# Editing an antibody against a Fido domain

A glutamate stands out on a short loop of the target, a Fido domain-containing protein from Pseudomonadota. The starting antibody Fv meets it with a lysine and an arginine.

Target: MTIKSITNDLYETAAQYCVSLAKNHAFLDGNKRTAADCMLTFLVVNHIEPTMTSEQLFEWTLQIAISEIERHDLAQLLRTHSKPN

Starting Fv: VH: EVQLVESGAEVKKPGASVKVSCKASGYIFTDNKMHWVRQAPGQRLEWMGWIRASNGETKYSQKFQDRVTITRDTSASTAYMELSSLRSEDTAIYYCARRPSPLDPSDSPGPSLGFAYWGQGTLVTVSS VL: QSALTQPASVSGSPGQSITISCTGTSSDVGNGYFVSWFQQHPGKAPKLMLYDVSKRPSGVSSRFSGSKSGNTASLTISGLQAEDEADYYCSSYASDDTYVFGGGTKLTVL

Predicted structure:
């Protein structure tokens, strides 16, 4: 297991967390903010520094909620907008 | 530059089918969904459905689900909408439309939750 | 599927402000921030003027603004100009994973 492999699992896990929260609490604005906050907290606790803006993260969460993007897409967005610590 | 170019106007008889095409350019077709929306004369816009270009997954409006089929050809960057069992009330302009995708750098951080890009519309006339 | 309710027409003079309402239900307009507004001139495709209730795409005049309260969204156009004369439609994502449009409002600039 490589450092890259561990980091990839974390981004996929964070994205799955968002999908589960955003879709199960569909379309309530507070639930989308909660999903975004939980996803962000998960990355930080696992020593990953997010570089996206709050607006970007909230927008991606909304797009998950309406199935405009999927889990793997979100994981890729998180990966490209984060730095390992 | 994003462009959505639809096929030409069609005249059909009741009971026939019509297939409208929407050729996309200026963005990564497989990173996006394509939506279909119609507008009968003097009527509101009606959402018909979408297709996810990457895998062909579709969602249809309940009103149209028994008669509409949305498909795509990724090698041609083209989406299609076929409406069967046509009736006179199906006379309308049919639009393809897309929302920006955060996966496409040319779209981000654009209007990611709005239909920013529309085809020119295809008039389908159903008459006996 | 139900249309969102808009007034059939509104009018105003150049330089005035007008507001167009868009009323839905708790399942669409009242459910999140998914309201958009479109301008449509005769013979043309709809043009996105506002998305996410109040955000403007690049190139759309700041004279166009939006808000929402409960199940009603509003489009306000300030400083009316002749080119604003068009049909205006609202739309919303709905909780059943569909999209719904309003009946449209014809804006006349006198």
């Amino acid at each position: 297991m490589t450092i890259k492999s561990i980091t990839n699992d974390l981004y996929e896990t964070a994205a799955q967390y968002c999908v589960s929260l955003a879709k199960n609490h569909a379309f309530l604005d507070g639930n989308k903010r909660t999903a975004a906050d939980c996803m962000l907290t998960f990355l930080v606790v696992n020593h990953i520094e997010p570089t996206m803006t709050s607006e970007q993260l909230f927008e991606w969460t909304l797009q998950i909620a309406i199935s405009e993007i999927e889990r793997h897409d979100l994981a890729q967005l998180l990966r490209t907008h984060s730095k390992p610590n | 530059e994003v462009q959505l170019v639809e096929s030409g106007a069609e005249v059909k008889k009741p009971g026939a089918s019509v297939k409208v095409s929407c050729k996309a350019s200026g963005y990564i077709f497989t990173d996006n969904k394509m939506h279909w929306v119609r507008q009968a004369p003097g009527q509101r816009l009606e959402w018909m459905g979408w297709i996810r270009a990457s895998n062909g997954e579709t969602k249809y409006s309940q009103k149209f689900q028994d008669r509409v089929t949305i498909t795509r050809d990724t090698s041609a960057s083209t989406a299609y909408m076929e409406l069967s069992s046509l009736r006179s009330e199906d006379t309308a302009i049919y639009y393809c439309a897309r929302r920006p995708s955060p996966l496409d750098p040319s779209d981000s951080p654009g209007p990611s939750l709005g239909f920013a890009y529309w085809g020119q519309g295809t008039l389908v006339t159903v008459s006996s | 599927q139900s249309a969102l309710t808009q007034p059939a027409s509104v009018s105003g003079s150049p330089g005035q402000s007008i507001t167009i309402s868009c009323t839905g239900t708790s399942s669409d307009v009242g459910n999140g921030y998914f309201v958009s507004w479109f301008q449509q001139h005769p013979g043309k495709a709809p043009k996105l003027m506002l998305y996410d209730v109040s955000k403007r795409p690049s190139g759309v005049s700041s004279r166009f603004s939006g808000s929402k309260s409960g199940n009603t969204a509003s489009l306000t156009i300030s400083g009316l100009q002749a080119e604003d004369e068009a049909d205006y439609y609202c739309s919303s994502y709905a909780s059943d994973d569909t999209y719904v449009f309003g009946g449209g409002t014809k804006l006349t600039v006198l």

Structures and binding outcomes alike are computational predictions from modelled interfaces, not measurements. Numbering runs sequentially along each chain. Antibody residues are labelled heavy-chain or light-chain, and the residues they touch are the target's. Each mutant is compared with the parent sequence, the best design so far.

## Mutant 1

What do heavy-chain N55T and P102R do with light-chain Y51K? Only P102, in CDR-H3, has steady contacts, resting against W60, Q63 and L77.

Result: A much weaker binder is expected, with no reliable pose. Arginine may suit proline's largely hydrophobic niche poorly.

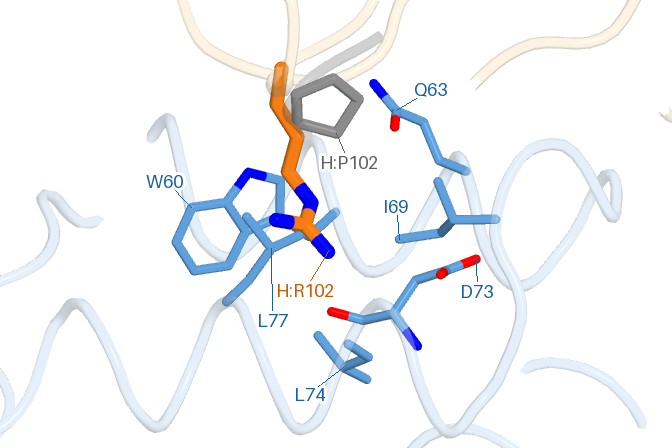
Heavy-chain P102R is overlaid on the earlier pose near W60, Q63 and L77, with the old side chain gray, the new orange and target residues blue. These views use one predicted model apiece and draw its polar contacts as dashes; some don't hold up in repeat predictions, and the text doesn't count them.

## Mutant 2

How does heavy-chain S112I fare with light-chain Y33W and A94S? S112 hydrogen-bonds to E59 and Q63, Y33 grazes D29, and A94 has no steady partner.

Result: Predicted binding is about unchanged. Light-chain W33 packs against F58 and L62, perhaps offsetting the lost hydrogen bonds and heavy-chain L113's lost contact with L62.

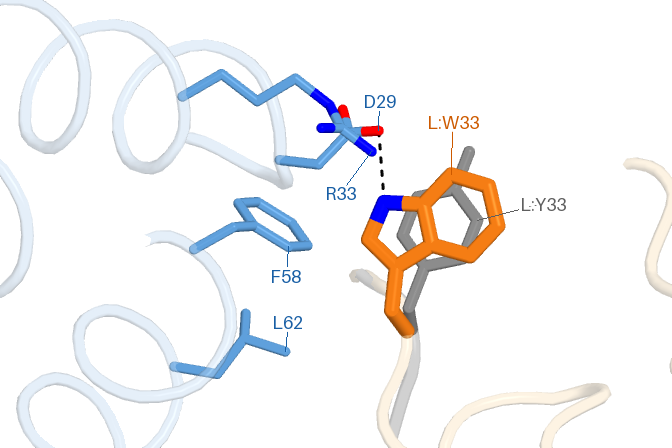
Light-chain Y33W is shown with D29, F58 and L62.

## Mutant 3

What follows from heavy-chain G110E with light-chain Y33N and F34I? G110 lacks steady contacts, Y33 skims D29, and F34 lies against F27, L62 and I66.

Result: The mutant is expected to bind comparably. Light-chain I34 keeps L62 and I66 while N33 brushes F27, so a smaller hydrophobic residue seems sufficient at position 34.

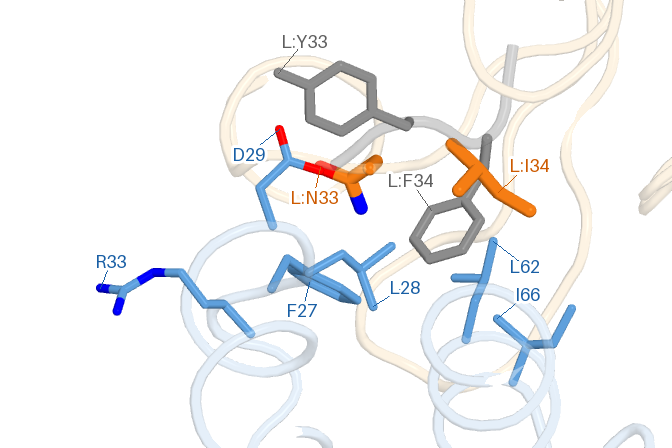
Light-chain F34I and Y33N appear with F27, D29, L62 and I66.

## Mutant 4

What about heavy-chain K33Y and S112V with light-chain Y93Q? K33 salt-bridges E68 and hydrogen-bonds to the S67 backbone. S112 bonds to E59 and Q63, and Y93 covers F27 and I66.

Result: This is expected to be a far weaker binder, and its placement is uncertain. Tyrosine may crowd the target loop, or glutamine may cover I66 poorly.

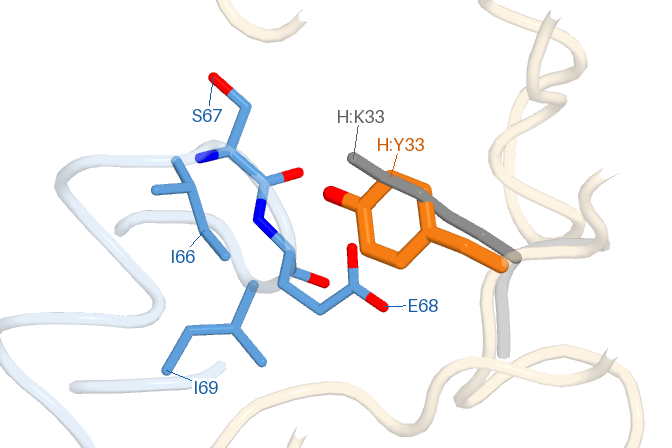
Heavy-chain K33Y is overlaid on the earlier pose beside S67 and E68.

## Mutant 5

How do heavy-chain L113E and light-chain N31L and Y33D behave together? L113 touches L62, N31 touches F27, and Y33 just reaches D29.

Result: The mutant is expected to be a weaker binder, without a dependable pose. The new carboxylates could be repelled by the target's D29 and E59.

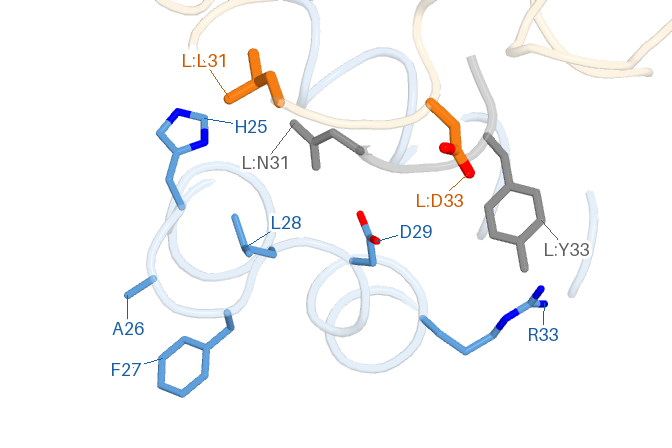
Light-chain Y33D and N31L are shown with F27 and D29.

## Mutant 6

What comes of heavy-chain L103F and S112T with light-chain Y99T? L103 sits against D73 and L77, S112 bonds to E59 and Q63, and Y99 grazes I66 and E68.

Result: Expected binding stays roughly level. Heavy-chain F103 adds Q76 to leucine's partners, suggesting room for a ring, while T112 only brushes serine's partners and light-chain T99 loses contact.

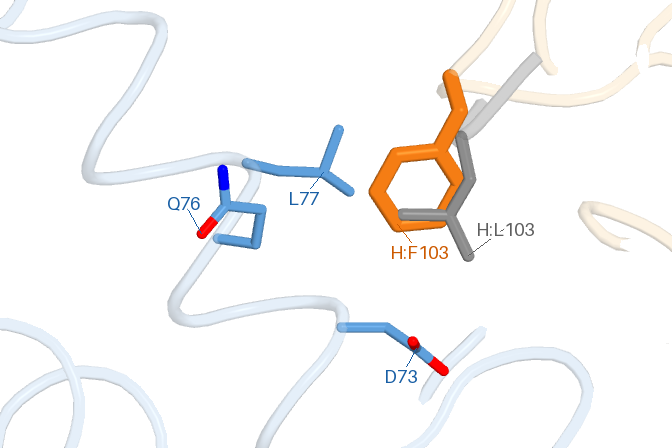
Heavy-chain L103F appears with D73, Q76 and L77.

## Mutant 7

How does light-chain F34W fare with heavy-chain N55K and P102T? F34 meets F27, L62 and I66, P102 meets W60, Q63 and L77, and N55 has no steady partner.

Result: A much weaker binder is expected, and no convincing pose emerges. Proline's rigidity may help shape CDR-H3, though tryptophan's bulk could also matter.

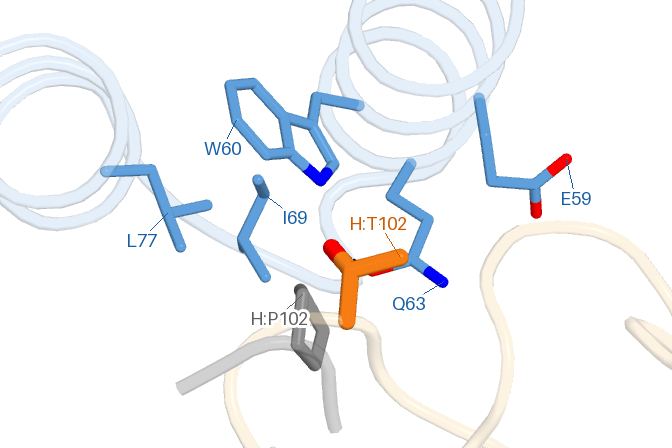
Heavy-chain P102T is shown with W60, Q63 and L77.

## Mutant 8

What do heavy-chain H35L and S112R do with light-chain A94V? H35 lightly touches E68, S112 bonds to E59 and Q63, and A94 makes no steady contact.

Result: This mutant is expected to be a far weaker binder. Its pose is unresolved, so contacts cannot identify the cause, but leucine does remove a polar group near E68.

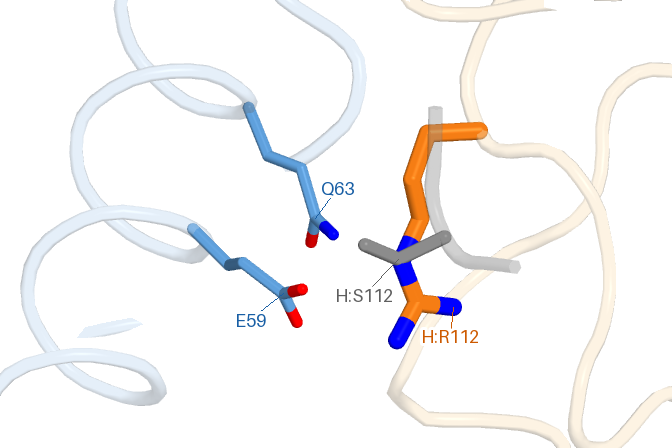
Heavy-chain S112R appears with E59 and Q63.

## Mutant 9

What about heavy-chain L103M with light-chain N31E and F34W? L103 contacts D73 and L77, N31 contacts F27, and F34 spans F27, L62 and I66.

Result: A weaker binder is expected, with no trustworthy pose. F34W recurs from mutant 7, hinting that tryptophan is too large, although neither mutant isolates it.

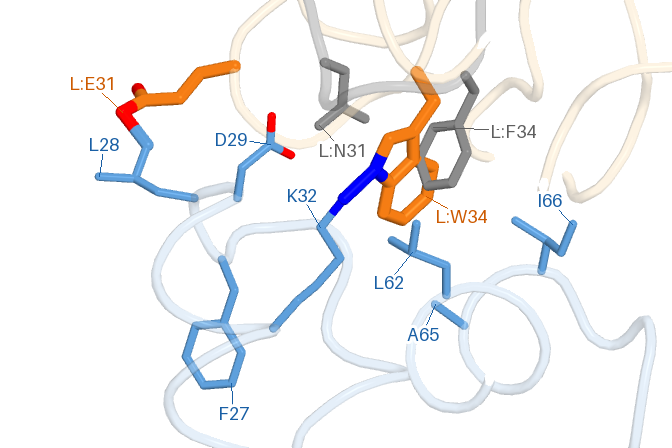
Light-chain F34W and N31E are shown with F27, D29, L62 and I66.

## Mutant 10

What follows from heavy-chain N55L with light-chain N31G and G32N? N55 lacks a steady partner, N31 rests on F27, and G32 grazes it.

Result: The mutant is expected to be a weaker binder and has no settled placement. Moving the glycine might alter the shape of CDR-L1.

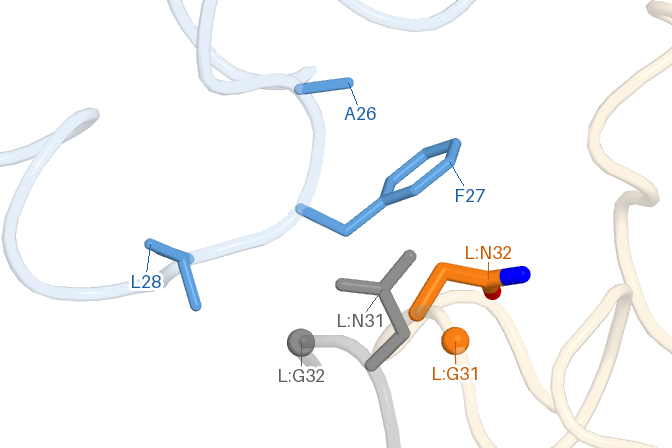
Light-chain N31G and G32N appear with A26, F27 and L28.

## Mutant 11

How do heavy-chain M34I and L113N fare with light-chain A94G? Only L113 has a steady partner, L62.

Result: Predicted binding is much the same. Heavy-chain N113 merely brushes E59, while S112 gains a backbone hydrogen bond to Q63. Leucine's packing appears dispensable.

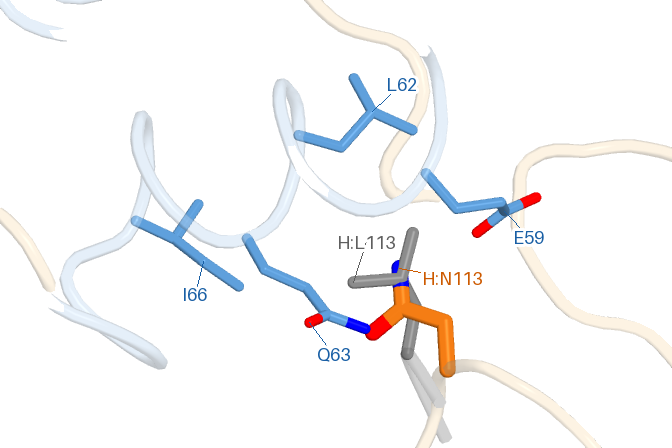
Heavy-chain L113N is shown with E59, L62 and Q63.

## Mutant 12

What do heavy-chain D104N, P111L and S112R do together? D104 and P111 lack steady contacts, while S112 bonds to E59 and Q63.

Result: This is expected to be a stronger binder, and it becomes the parent sequence. Heavy-chain R112 salt-bridges E59 and touches L62, L111 packs against E59, and L103 gains I69. Heavy-chain L113 loses L62, and light-chain K55 loses its salt bridge to E55.

Adding an arginine and removing an aspartate plausibly suits this acidic surface. Mutant 8 also carries S112R, so the accompanying edits evidently matter.

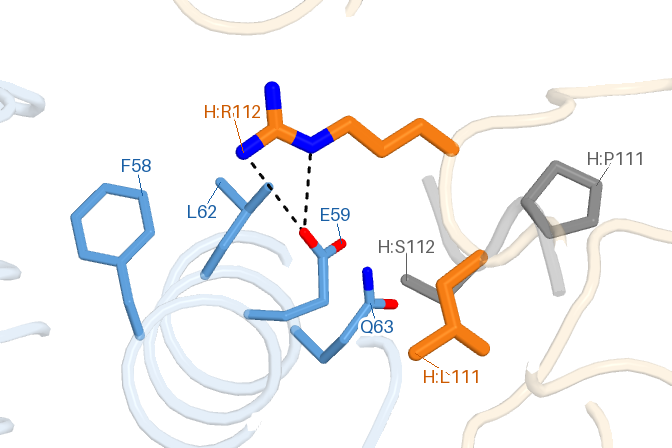
Heavy-chain S112R and P111L appear with E59, L62 and Q63.

## Mutant 13

What comes of heavy-chain K33N with light-chain S95G and T98R? K33 salt-bridges E68 and bonds to the S67 backbone, while the others lack steady partners.

Result: A stronger binder is expected, and these edits join the parent sequence. Heavy-chain N33 gives up the salt bridge but keeps the backbone bond and packing against E68. Light-chain D97 gains a salt bridge to K23.

Heavy-chain R52 gains I69 and loses its salt bridge to E70, while heavy-chain E57 no longer sits near that like charge. The combination may seat the target loop better.

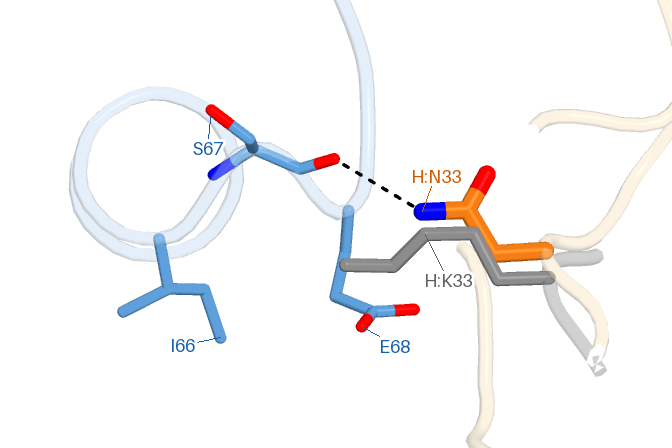
Heavy-chain K33N is shown with S67 and E68.

## Mutant 14

How does heavy-chain N55P fare with light-chain D97R and Y99L? N55 grazes E70, D97 salt-bridges K23 and hydrogen-bonds to S67, and Y99 skims I66 and E68.

Result: The mutant is expected to be a much weaker binder. Light-chain R97 packs against A65 and I66 without aspartate's polar bonds, and the other edited residues lose contact. Heavy-chain R52 and L103 lose I69, and E57 again approaches E70. Reversing the charge beside K23 probably contributes.

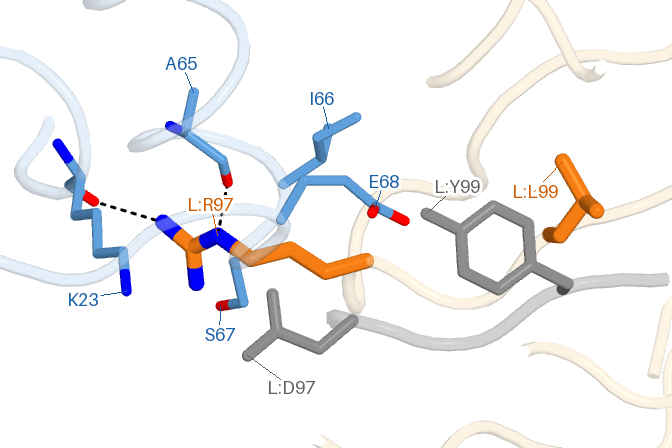
Light-chain D97R and Y99L appear with K23, I66, S67 and E68.

## Mutant 15

What about heavy-chain R52F and L103S with light-chain N31L? R52 bonds to the S67 and E68 backbone and lies along I69 and E70. L103 touches I69, D73 and L77, while N31 now lacks steady contact.

Result: A far weaker binder is expected, with no reliable pose. Phenylalanine cannot supply arginine's hydrogen bonds, and serine offers little hydrophobic surface, so either could be responsible.

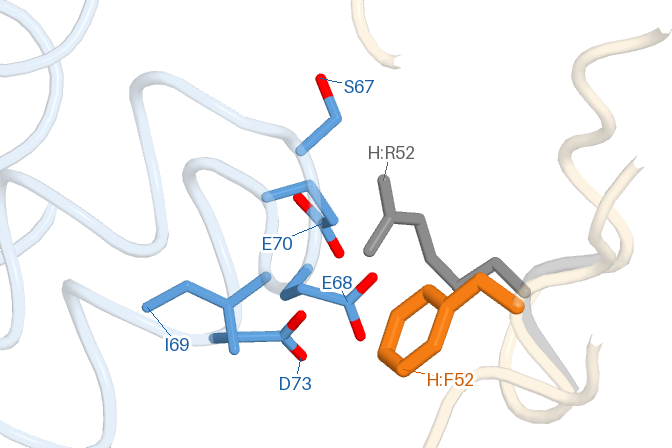
Heavy-chain R52F is overlaid on the earlier pose near S67, E68, I69 and E70.

## Mutant 16

What do heavy-chain H35T, R52N and R112H do together? H35 now hydrogen-bonds to E68, R52 holds the S67 and E68 backbone, and R112 salt-bridges E59.

Result: This is expected to be a much weaker binder, its placement unresolved. The shorter side chains may miss their partners, and less positive charge faces the acidic site.

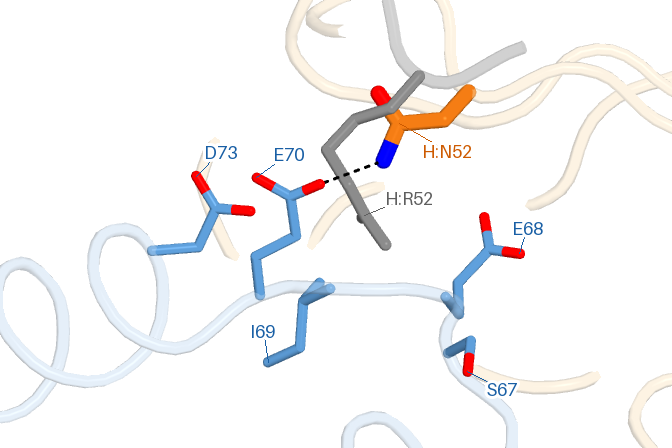
Heavy-chain R52N is shown with S67, E68 and E70.

## The overall best design

Mutant 13 is expected to be a much stronger binder than the start, with a moderately confident interface. It carries heavy-chain K33N, D104N, P111L and S112R, plus light-chain S95G and T98R.

Final Fv: VH: EVQLVESGAEVKKPGASVKVSCKASGYIFTDNNMHWVRQAPGQRLEWMGWIRASNGETKYSQKFQDRVTITRDTSASTAYMELSSLRSEDTAIYYCARRPSPLNPSDSPGLRLGFAYWGQGTLVTVSS VL: QSALTQPASVSGSPGQSITISCTGTSSDVGNGYFVSWFQQHPGKAPKLMLYDVSKRPSGVSSRFSGSKSGNTASLTISGLQAEDEADYYCSSYAGDDRYVFGGGTKLTVL

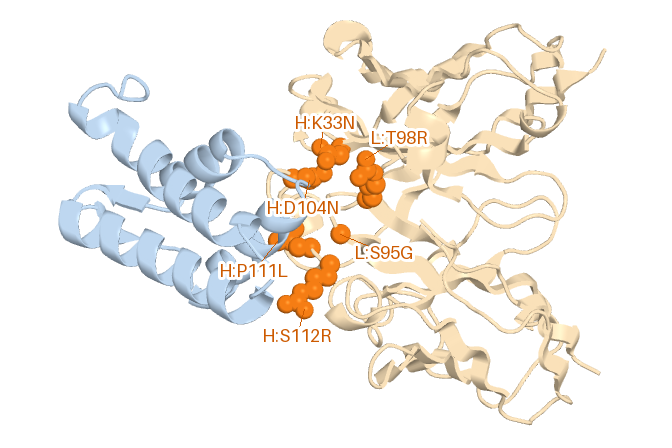
The final complex shows the target in pale blue, the binder in pale orange and the changed side chains as orange spheres.

## What this target wants

Since edits come in groups, individual preferences are inferences. Around the target's S67 and E68, the predictions favor polar partners: heavy-chain N33, H35, R52 and R99. They also favor complementary charges, with heavy-chain R112 facing E59 and light-chain D97 facing K23.

Hydrophobic side chains suit the remaining patches. Heavy-chain P102 and L103 cover W60, I69 and L77 between them, and light-chain F34 and Y93 cover I66. Phenylalanine seems tolerated at heavy-chain 103, as does isoleucine at light-chain 34.

The predictions argue against replacing heavy-chain H35, R52 or P102, adding bulk at heavy-chain 33 or light-chain 34, placing acids near D29 or E59, and making light-chain 97 positive. Every mutant altering heavy-chain N55 or light-chain N31 is also expected to be a weaker binder, though their sparse contacts do not explain why.